A nanobody against a plasmid stabilization system protein

A glutamate projects from a helix of the target, with a lysine immediately beside it, so that opposite charges face the binder side by side. The target is a plasmid stabilization system protein from Gammaproteobacteria, and the binder is a 122-residue nanobody. All structures and binding changes here come from a model's predictions, not from measurement.

Target sequence: MPKVKVSKEAATELEEAAAWYEKEQVGLGSRLIDAFEHAIQLLREPNPPLTPVQGEAARLGGKKLILHRFPFSLITVQFDQTITVVAFAHHSRKPGYWKERINL

Starting nanobody: EVQLVESGGGVVQPGGSLRLSCAASGFTLSKYIMYWYRQAAGIERELIASIVSDGTTKYVDSVKGRFTISRDNSENTMYLQMNSLRAEDTGLYYCARYLIHIEEYVTTKYYWGQGTLVTVSS

The predicted pose of the binder on its target:
Amino acid sequence: MPKVKVSKEAATELEEAAAWYEKEQVGLGSRLIDAFEHAIQLLREPNPPLTPVQGEAARLGGKKLILHRFPFSLITVQFDQTITVVAFAHHSRKPGYWKERINL
Amino acid sequence: EVQLVESGGGVVQPGGSLRLSCAASGFTLSKYIMYWYRQAAGIERELIASIVSDGTTKYVDSVKGRFTISRDNSENTMYLQMNSLRAEDTGLYYCARYLIHIEEYVTTKYYWGQGTLVTVSS
Repeated sequence: MPKVKVSKEAATELEEAAAWYEKEQVGLGSRLIDAFEHAIQLLREPNPPLTPVQGEAARLGGKKLILHRFPFSLITVQFDQTITVVAFAHHSRKPGYWKERINL
Repeated sequence: EVQLVESGGGVVQPGGSLRLSCAASGFTLSKYIMYWYRQAAGIERELIASIVSDGTTKYVDSVKGRFTISRDNSENTMYLQMNSLRAEDTGLYYCARYLIHIEEYVTTKYYWGQGTLVTVSS
């Protein structure tokens, strides 16, 4: 079974996003965090719903999981039996801003 | 190690007031979203209030105007001032912080305290 890790940078991005949503409505940050946890469980399944990222990072194995109800994607790389979430990327951010985090 | 300890619960008459405390250790409370939840017997925990790092507070409608979150950053402690208490406010009150475990096999989890019991009875 694949193991899933979350980088410090991705965790920080999640916490910042959750705070932003919480200021919109009590509990909305918690709902974002729950959506993230659900996405982590999907990454543990045999065929996670991953699509290649854009550009040269795809050649390095960069993939993404798009959240259903929030404008975010989990940016992943896989090495051996481990999937690492390197970014929690808002869809309005510059594509590939996380490229330097893909480091084997 | 992250710990949260709630205190200040007790027995109070309807219309009374209580002030709950949530003492945090192992992290700086003001850098995180902090929550208050409550749980009546036989019911799932209910989110009632939040405070974000910039101090913005939010409340569910059932407590808005009666409950106020505050914090003392020098004591690393969050408070819940509960006024105009009603029988339906009876329950076990928890403070919570969200945590992402950054280790080899990471899951997301909440840190919870053990809770402090509030009983509102005539």

Numbering runs sequentially along each chain and follows no antibody scheme. The glutamate is E22 and the lysine is K23. The binder's CDR1 and CDR2 gather around this pair, while CDR3 reaches across a second target helix, carrying S30, I33 and E37, to a strand around V4 and V6. Each candidate makes one mutation in the parent sequence, meaning the best design so far.

We begin with Y59I in CDR2, whose predicted consequence is preserved binding. Tyrosine and isoleucine both only graze target V26, so the ring probably contributes little. Contacts shift elsewhere, including the loss of a hydrogen bond from binder Y110 to target S30, and the parent sequence stays as it is.

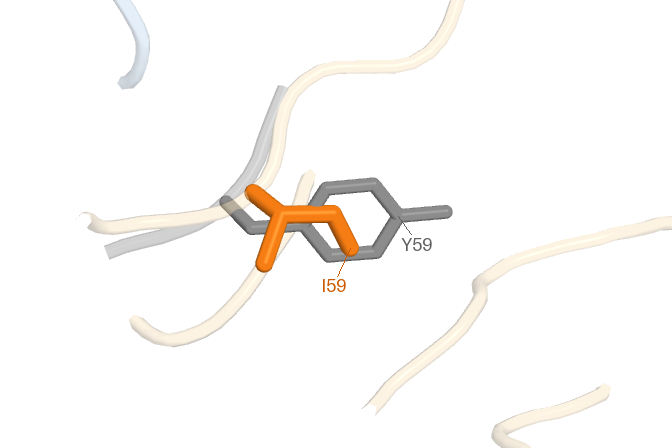
Y59I, with the old side chain in gray and the new one in orange; target residues, blue in the close-ups, are too distant to appear here. Throughout, dashed lines are the polar contacts of just the one model drawn; the text follows the consensus of the predictions, so the two can differ.

After T108I in CDR3, modelled binding of the target improves. Threonine lies against target F36 and E37 and hydrogen bonds to the latter. Isoleucine gives up that bond but rests on I33 and E37, while binder V106 gains contact with target I40. Added hydrophobic contact seems to outweigh the lost polar one, and T108I joins the parent sequence.

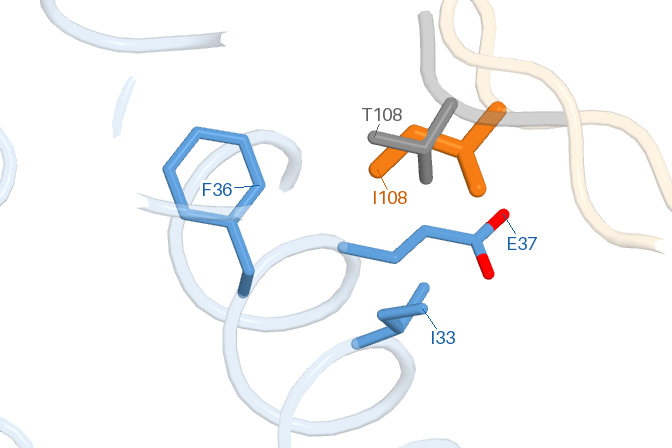
T108I beside target I33, F36 and E37.

The Y35L variant's predicted affinity for the target decreases. This CDR1 tyrosine spans target E22 and S30, and the shorter leucine hardly reaches either. A hydrophobic side chain is apparently not enough if it cannot cross the gap.

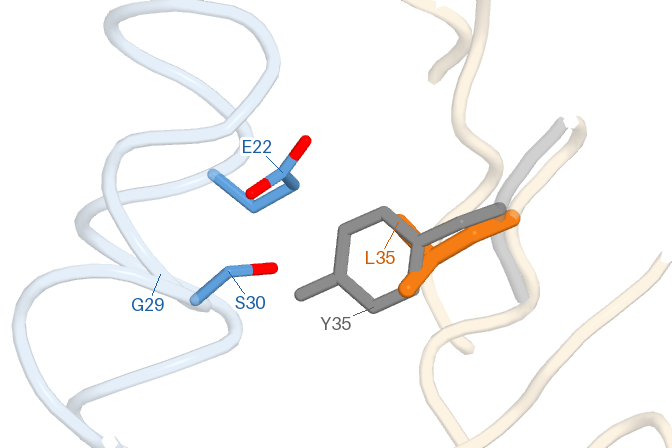
Y35L with target E22, G29 and S30.

For Y35K, the computed affinity falls far below that of the parent sequence. A lysine near target E22 might look like an easy salt bridge, but the model can no longer place the binder reliably. Burying a charge where a ring used to lie may cost more than an ion pair returns.

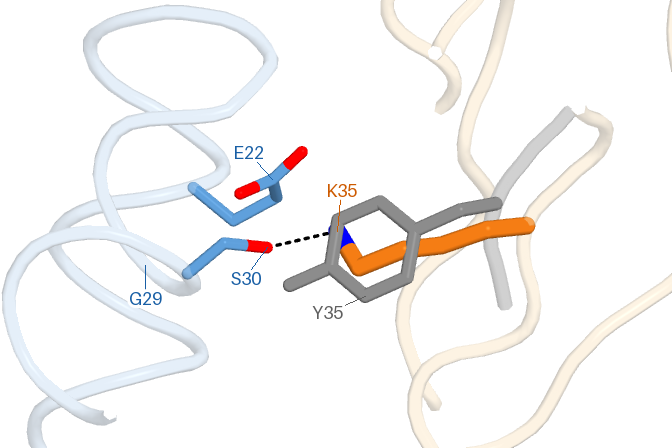
Y35K with target E22, G29 and S30.

The expected consequence of Y35R is greatly weakened binding. Arginine offers length and a flat end group, yet the tyrosine's contacts with target E22 and S30 give way to an uncertain binding mode. Together with lysine, this suggests that the position tolerates positive charge poorly.

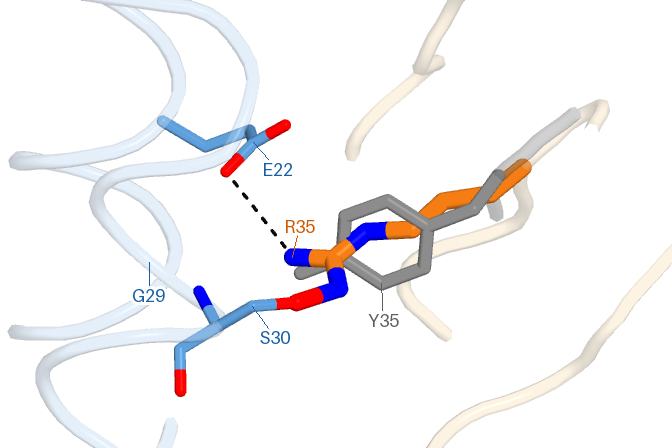
Y35R with target E22, G29 and S30.

With K58Q in CDR2, predicted binding remains comparable. Lysine donates a hydrogen bond to the backbone of target K23 and lies along K23 and V26. Glutamine does the same and also touches Q25, so the charge itself appears dispensable. The parent sequence keeps its lysine.

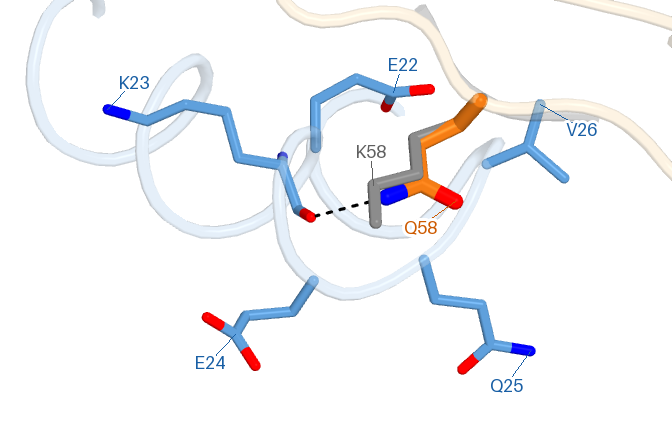
K58Q alongside the target stretch from E22 to V26.

The D54G variant's modelled affinity drops. This CDR2 aspartate forms a salt bridge with target K23, whereas glycine makes no lasting contact with the target. Loss of the charge pair is the simplest explanation.

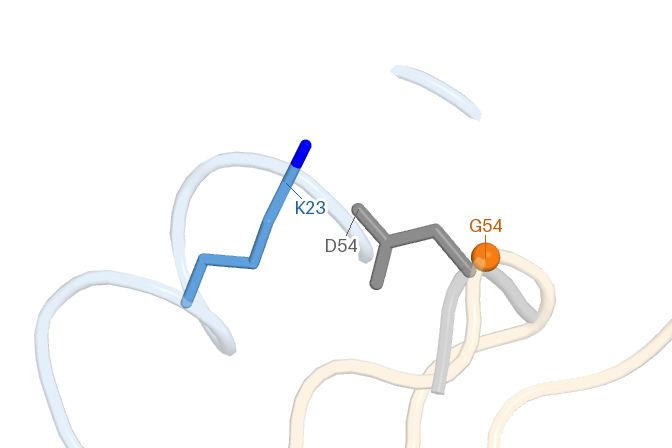
D54G and target K23.

For D54I, the prediction is a steep decline in affinity from the parent sequence. Isoleucine still touches target K23 but cannot pair with its charge. It fares worse than glycine, perhaps because a nonpolar group also screens the lysine from water while offering nothing in exchange.

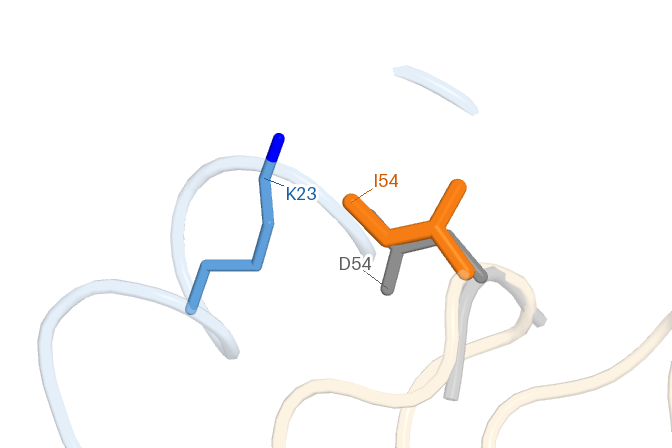
D54I and target K23.

Y35G, back in CDR1, results in weaker predicted binding. Removing the side chain removes its contacts with target E22 and S30. Binder Y98 now reaches E22 and binder Y110 bonds to the S30 backbone, which may soften the loss. As with leucine, leaving space seems less harmful than introducing a positive charge.

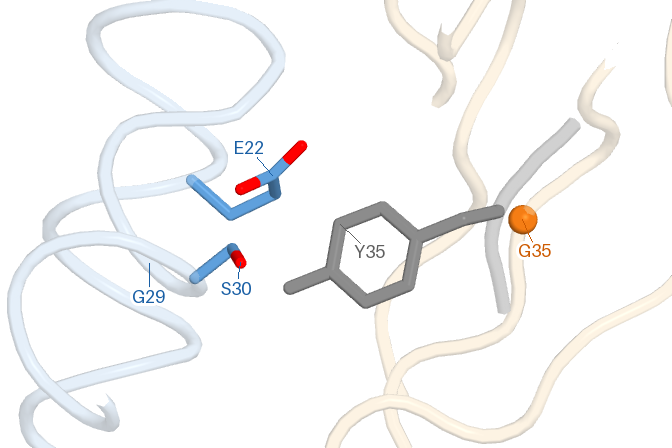
Y35G with target E22, G29 and S30.

After K58R, computed binding stays about level. Arginine keeps the hydrogen bond to the target K23 backbone and the contacts with K23 and V26, and binder V52 picks up target A19. Like glutamine, it is a flexible hydrogen bond donor, which may be all this position requires. The mutation is not carried forward.

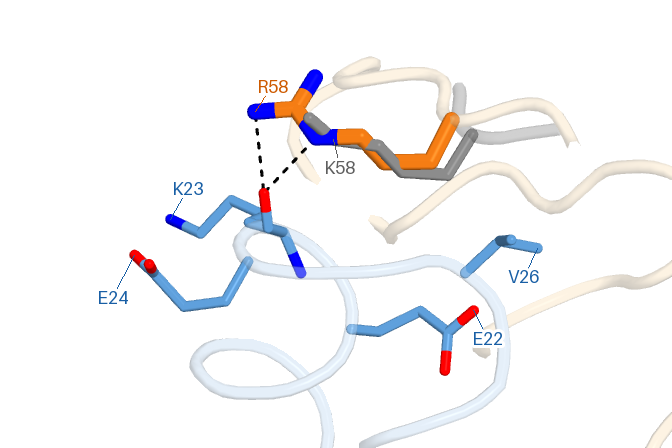
K58R near target E22, K23, E24 and V26.

The V52W variant's expected affinity decreases sharply. The small CDR2 valine sits directly against target E22 and K23, and with tryptophan the model finds no dependable arrangement of the complex. The indole is probably too large for the space against this helix.

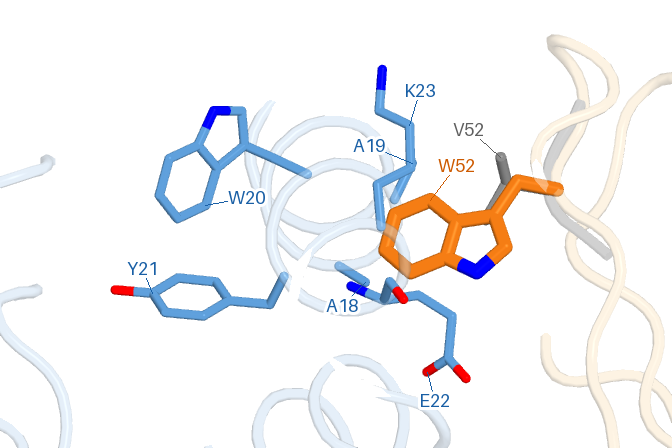
V52W, laid onto the parent's pose, with target A18 through K23.

For S50K, also in CDR2, predicted affinity lies far below the parent's. Serine touches target E22 and hydrogen bonds to it, while the lysine variant has no well-defined placement. Once more a positive charge near the glutamate fails to help, here plausibly because a long side chain cannot fit where a short hydroxyl does.

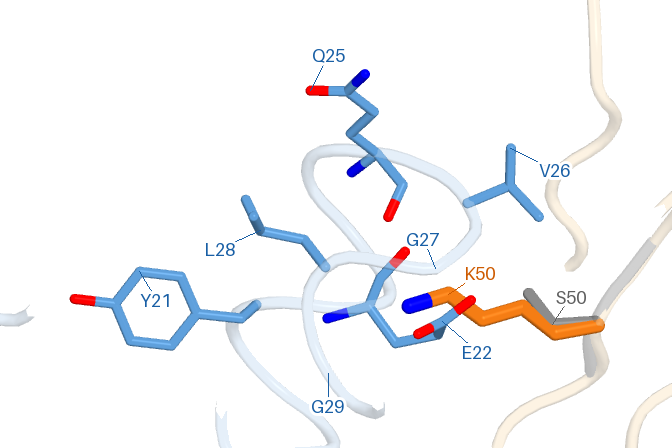
S50K, laid onto the parent's pose, with target Y21, E22 and Q25 through G29.

The modelled effect of D54M is much weaker binding. Methionine loses the salt bridge to target K23 and finds no stable contact in its place. Elsewhere, target K3 trades contact with binder Y105 for a salt bridge with binder E104, which does not rescue the design. Every replacement tried for the aspartate points to the value of its charge.

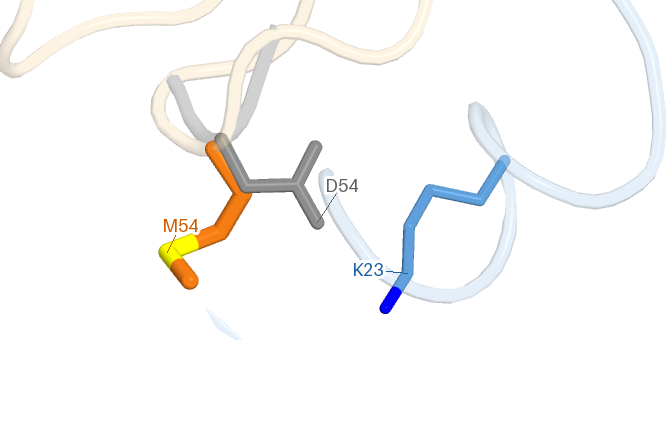
D54M and target K23.

After Y98W in CDR3, predicted binding improves greatly. In the parent sequence the tyrosine rests on target I33 alone, whereas tryptophan keeps I33 and extends to E15 and A18 on the other helix. The broader ring appears to fill the space between the helices. Binder Y35 also gains a hydrogen bond to target E22, and binder Y105 settles against target V4 and K5. Y98W enters the parent sequence.

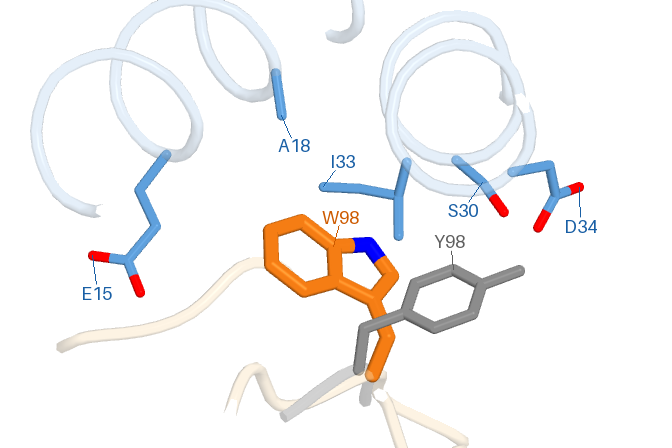
Y98W among target E15, A18, S30, I33 and D34.

The K58W variant's computed affinity falls steeply. Lysine bonds to the target K23 backbone and lies on V26, but tryptophan leaves no trustworthy complex to inspect. Since glutamine and arginine are both tolerated, the likely problem is a rigid, bulky ring in a place suited to slender donors.

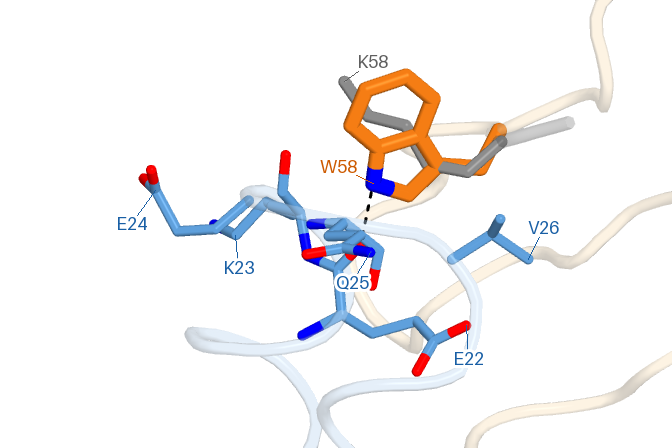
K58W alongside the target stretch from E22 to V26.

For S53P in CDR2, expected affinity shows no real departure from the parent sequence. Neither serine nor proline holds a contact with the target, and the loop seems to accept the stiffer backbone. Serine is retained.

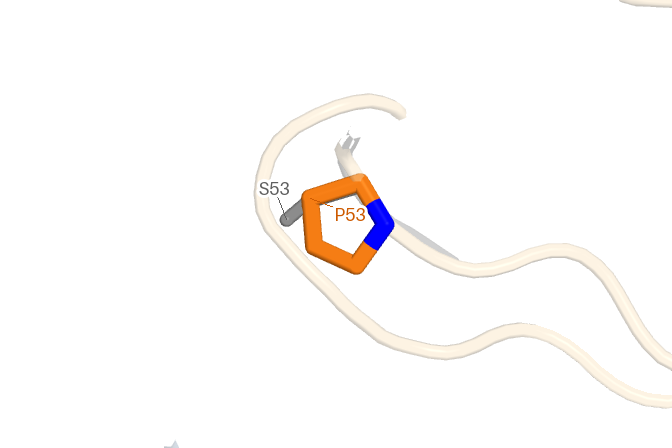
S53P, with no target residue near enough to be drawn.

Y110M in CDR3 brings stronger predicted binding. In the current parent the tyrosine hydrogen bonds to target D34, while methionine merely brushes S30, so its own contacts do not explain the gain. Binder W98, however, leaves target E15 and A18, lies against S30 and D34, and hydrogen bonds to S30. The slimmer methionine may let the tryptophan sit more favorably, and Y110M is carried forward.

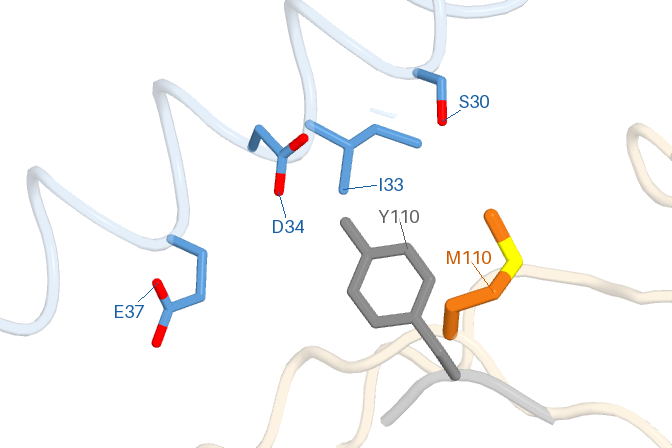
Y110M near target S30, I33, D34 and E37.

With Y105D in CDR3, modelled binding remains much the same. Tyrosine leans on target R44 and hydrogen bonds to it. Aspartate forms a salt bridge with R44, touches K3 and bonds to the V4 backbone, and binder V106 also pairs with that backbone. The cost of drawing charged groups out of water may cancel these gains, and the parent sequence keeps tyrosine.

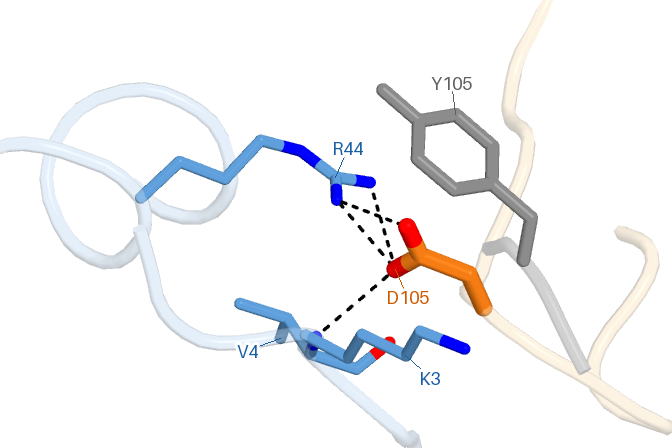
Y105D with target K3, V4 and R44.

The best design overall carries T108I, Y98W and Y110M. It is predicted to bind far better than the starting nanobody, and its interface is modelled with confidence.

Final nanobody: EVQLVESGGGVVQPGGSLRLSCAASGFTLSKYIMYWYRQAAGIERELIASIVSDGTTKYVDSVKGRFTISRDNSENTMYLQMNSLRAEDTGLYYCARWLIHIEEYVTIKMYWGQGTLVTVSS

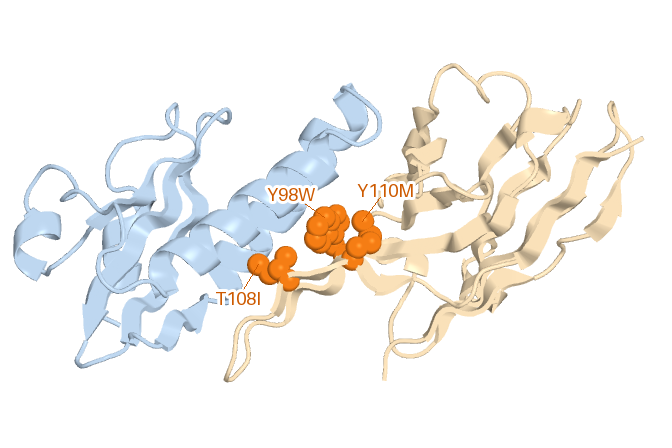
The whole final complex, with the target in pale blue, the binder in pale orange, and the side chains from Y98W, T108I and Y110M as orange spheres.

The predictions favor a binder that meets target E22 with neutral hydroxyl groups, from a tyrosine at binder position 35 and a serine at 50, with a compact valine at 52 alongside. Target K23 is best served by an aspartate at 54 for its charge and a flexible donor at 58, whether lysine, glutamine or arginine, for its backbone. Along the target helix from S30 to E37, the preference is for largely hydrophobic CDR3 side chains: tryptophan at 98, isoleucine at 108 and, with that tryptophan present, methionine at 110.

Binder positions 53, 59 and 105 each tolerate the one substitution tried. The changes to avoid, by these predictions, are a positive charge at 35 or 50, a smaller side chain at 35, a bulky ring at 52 or 58, and loss of the acid at 54, especially to a hydrophobic residue.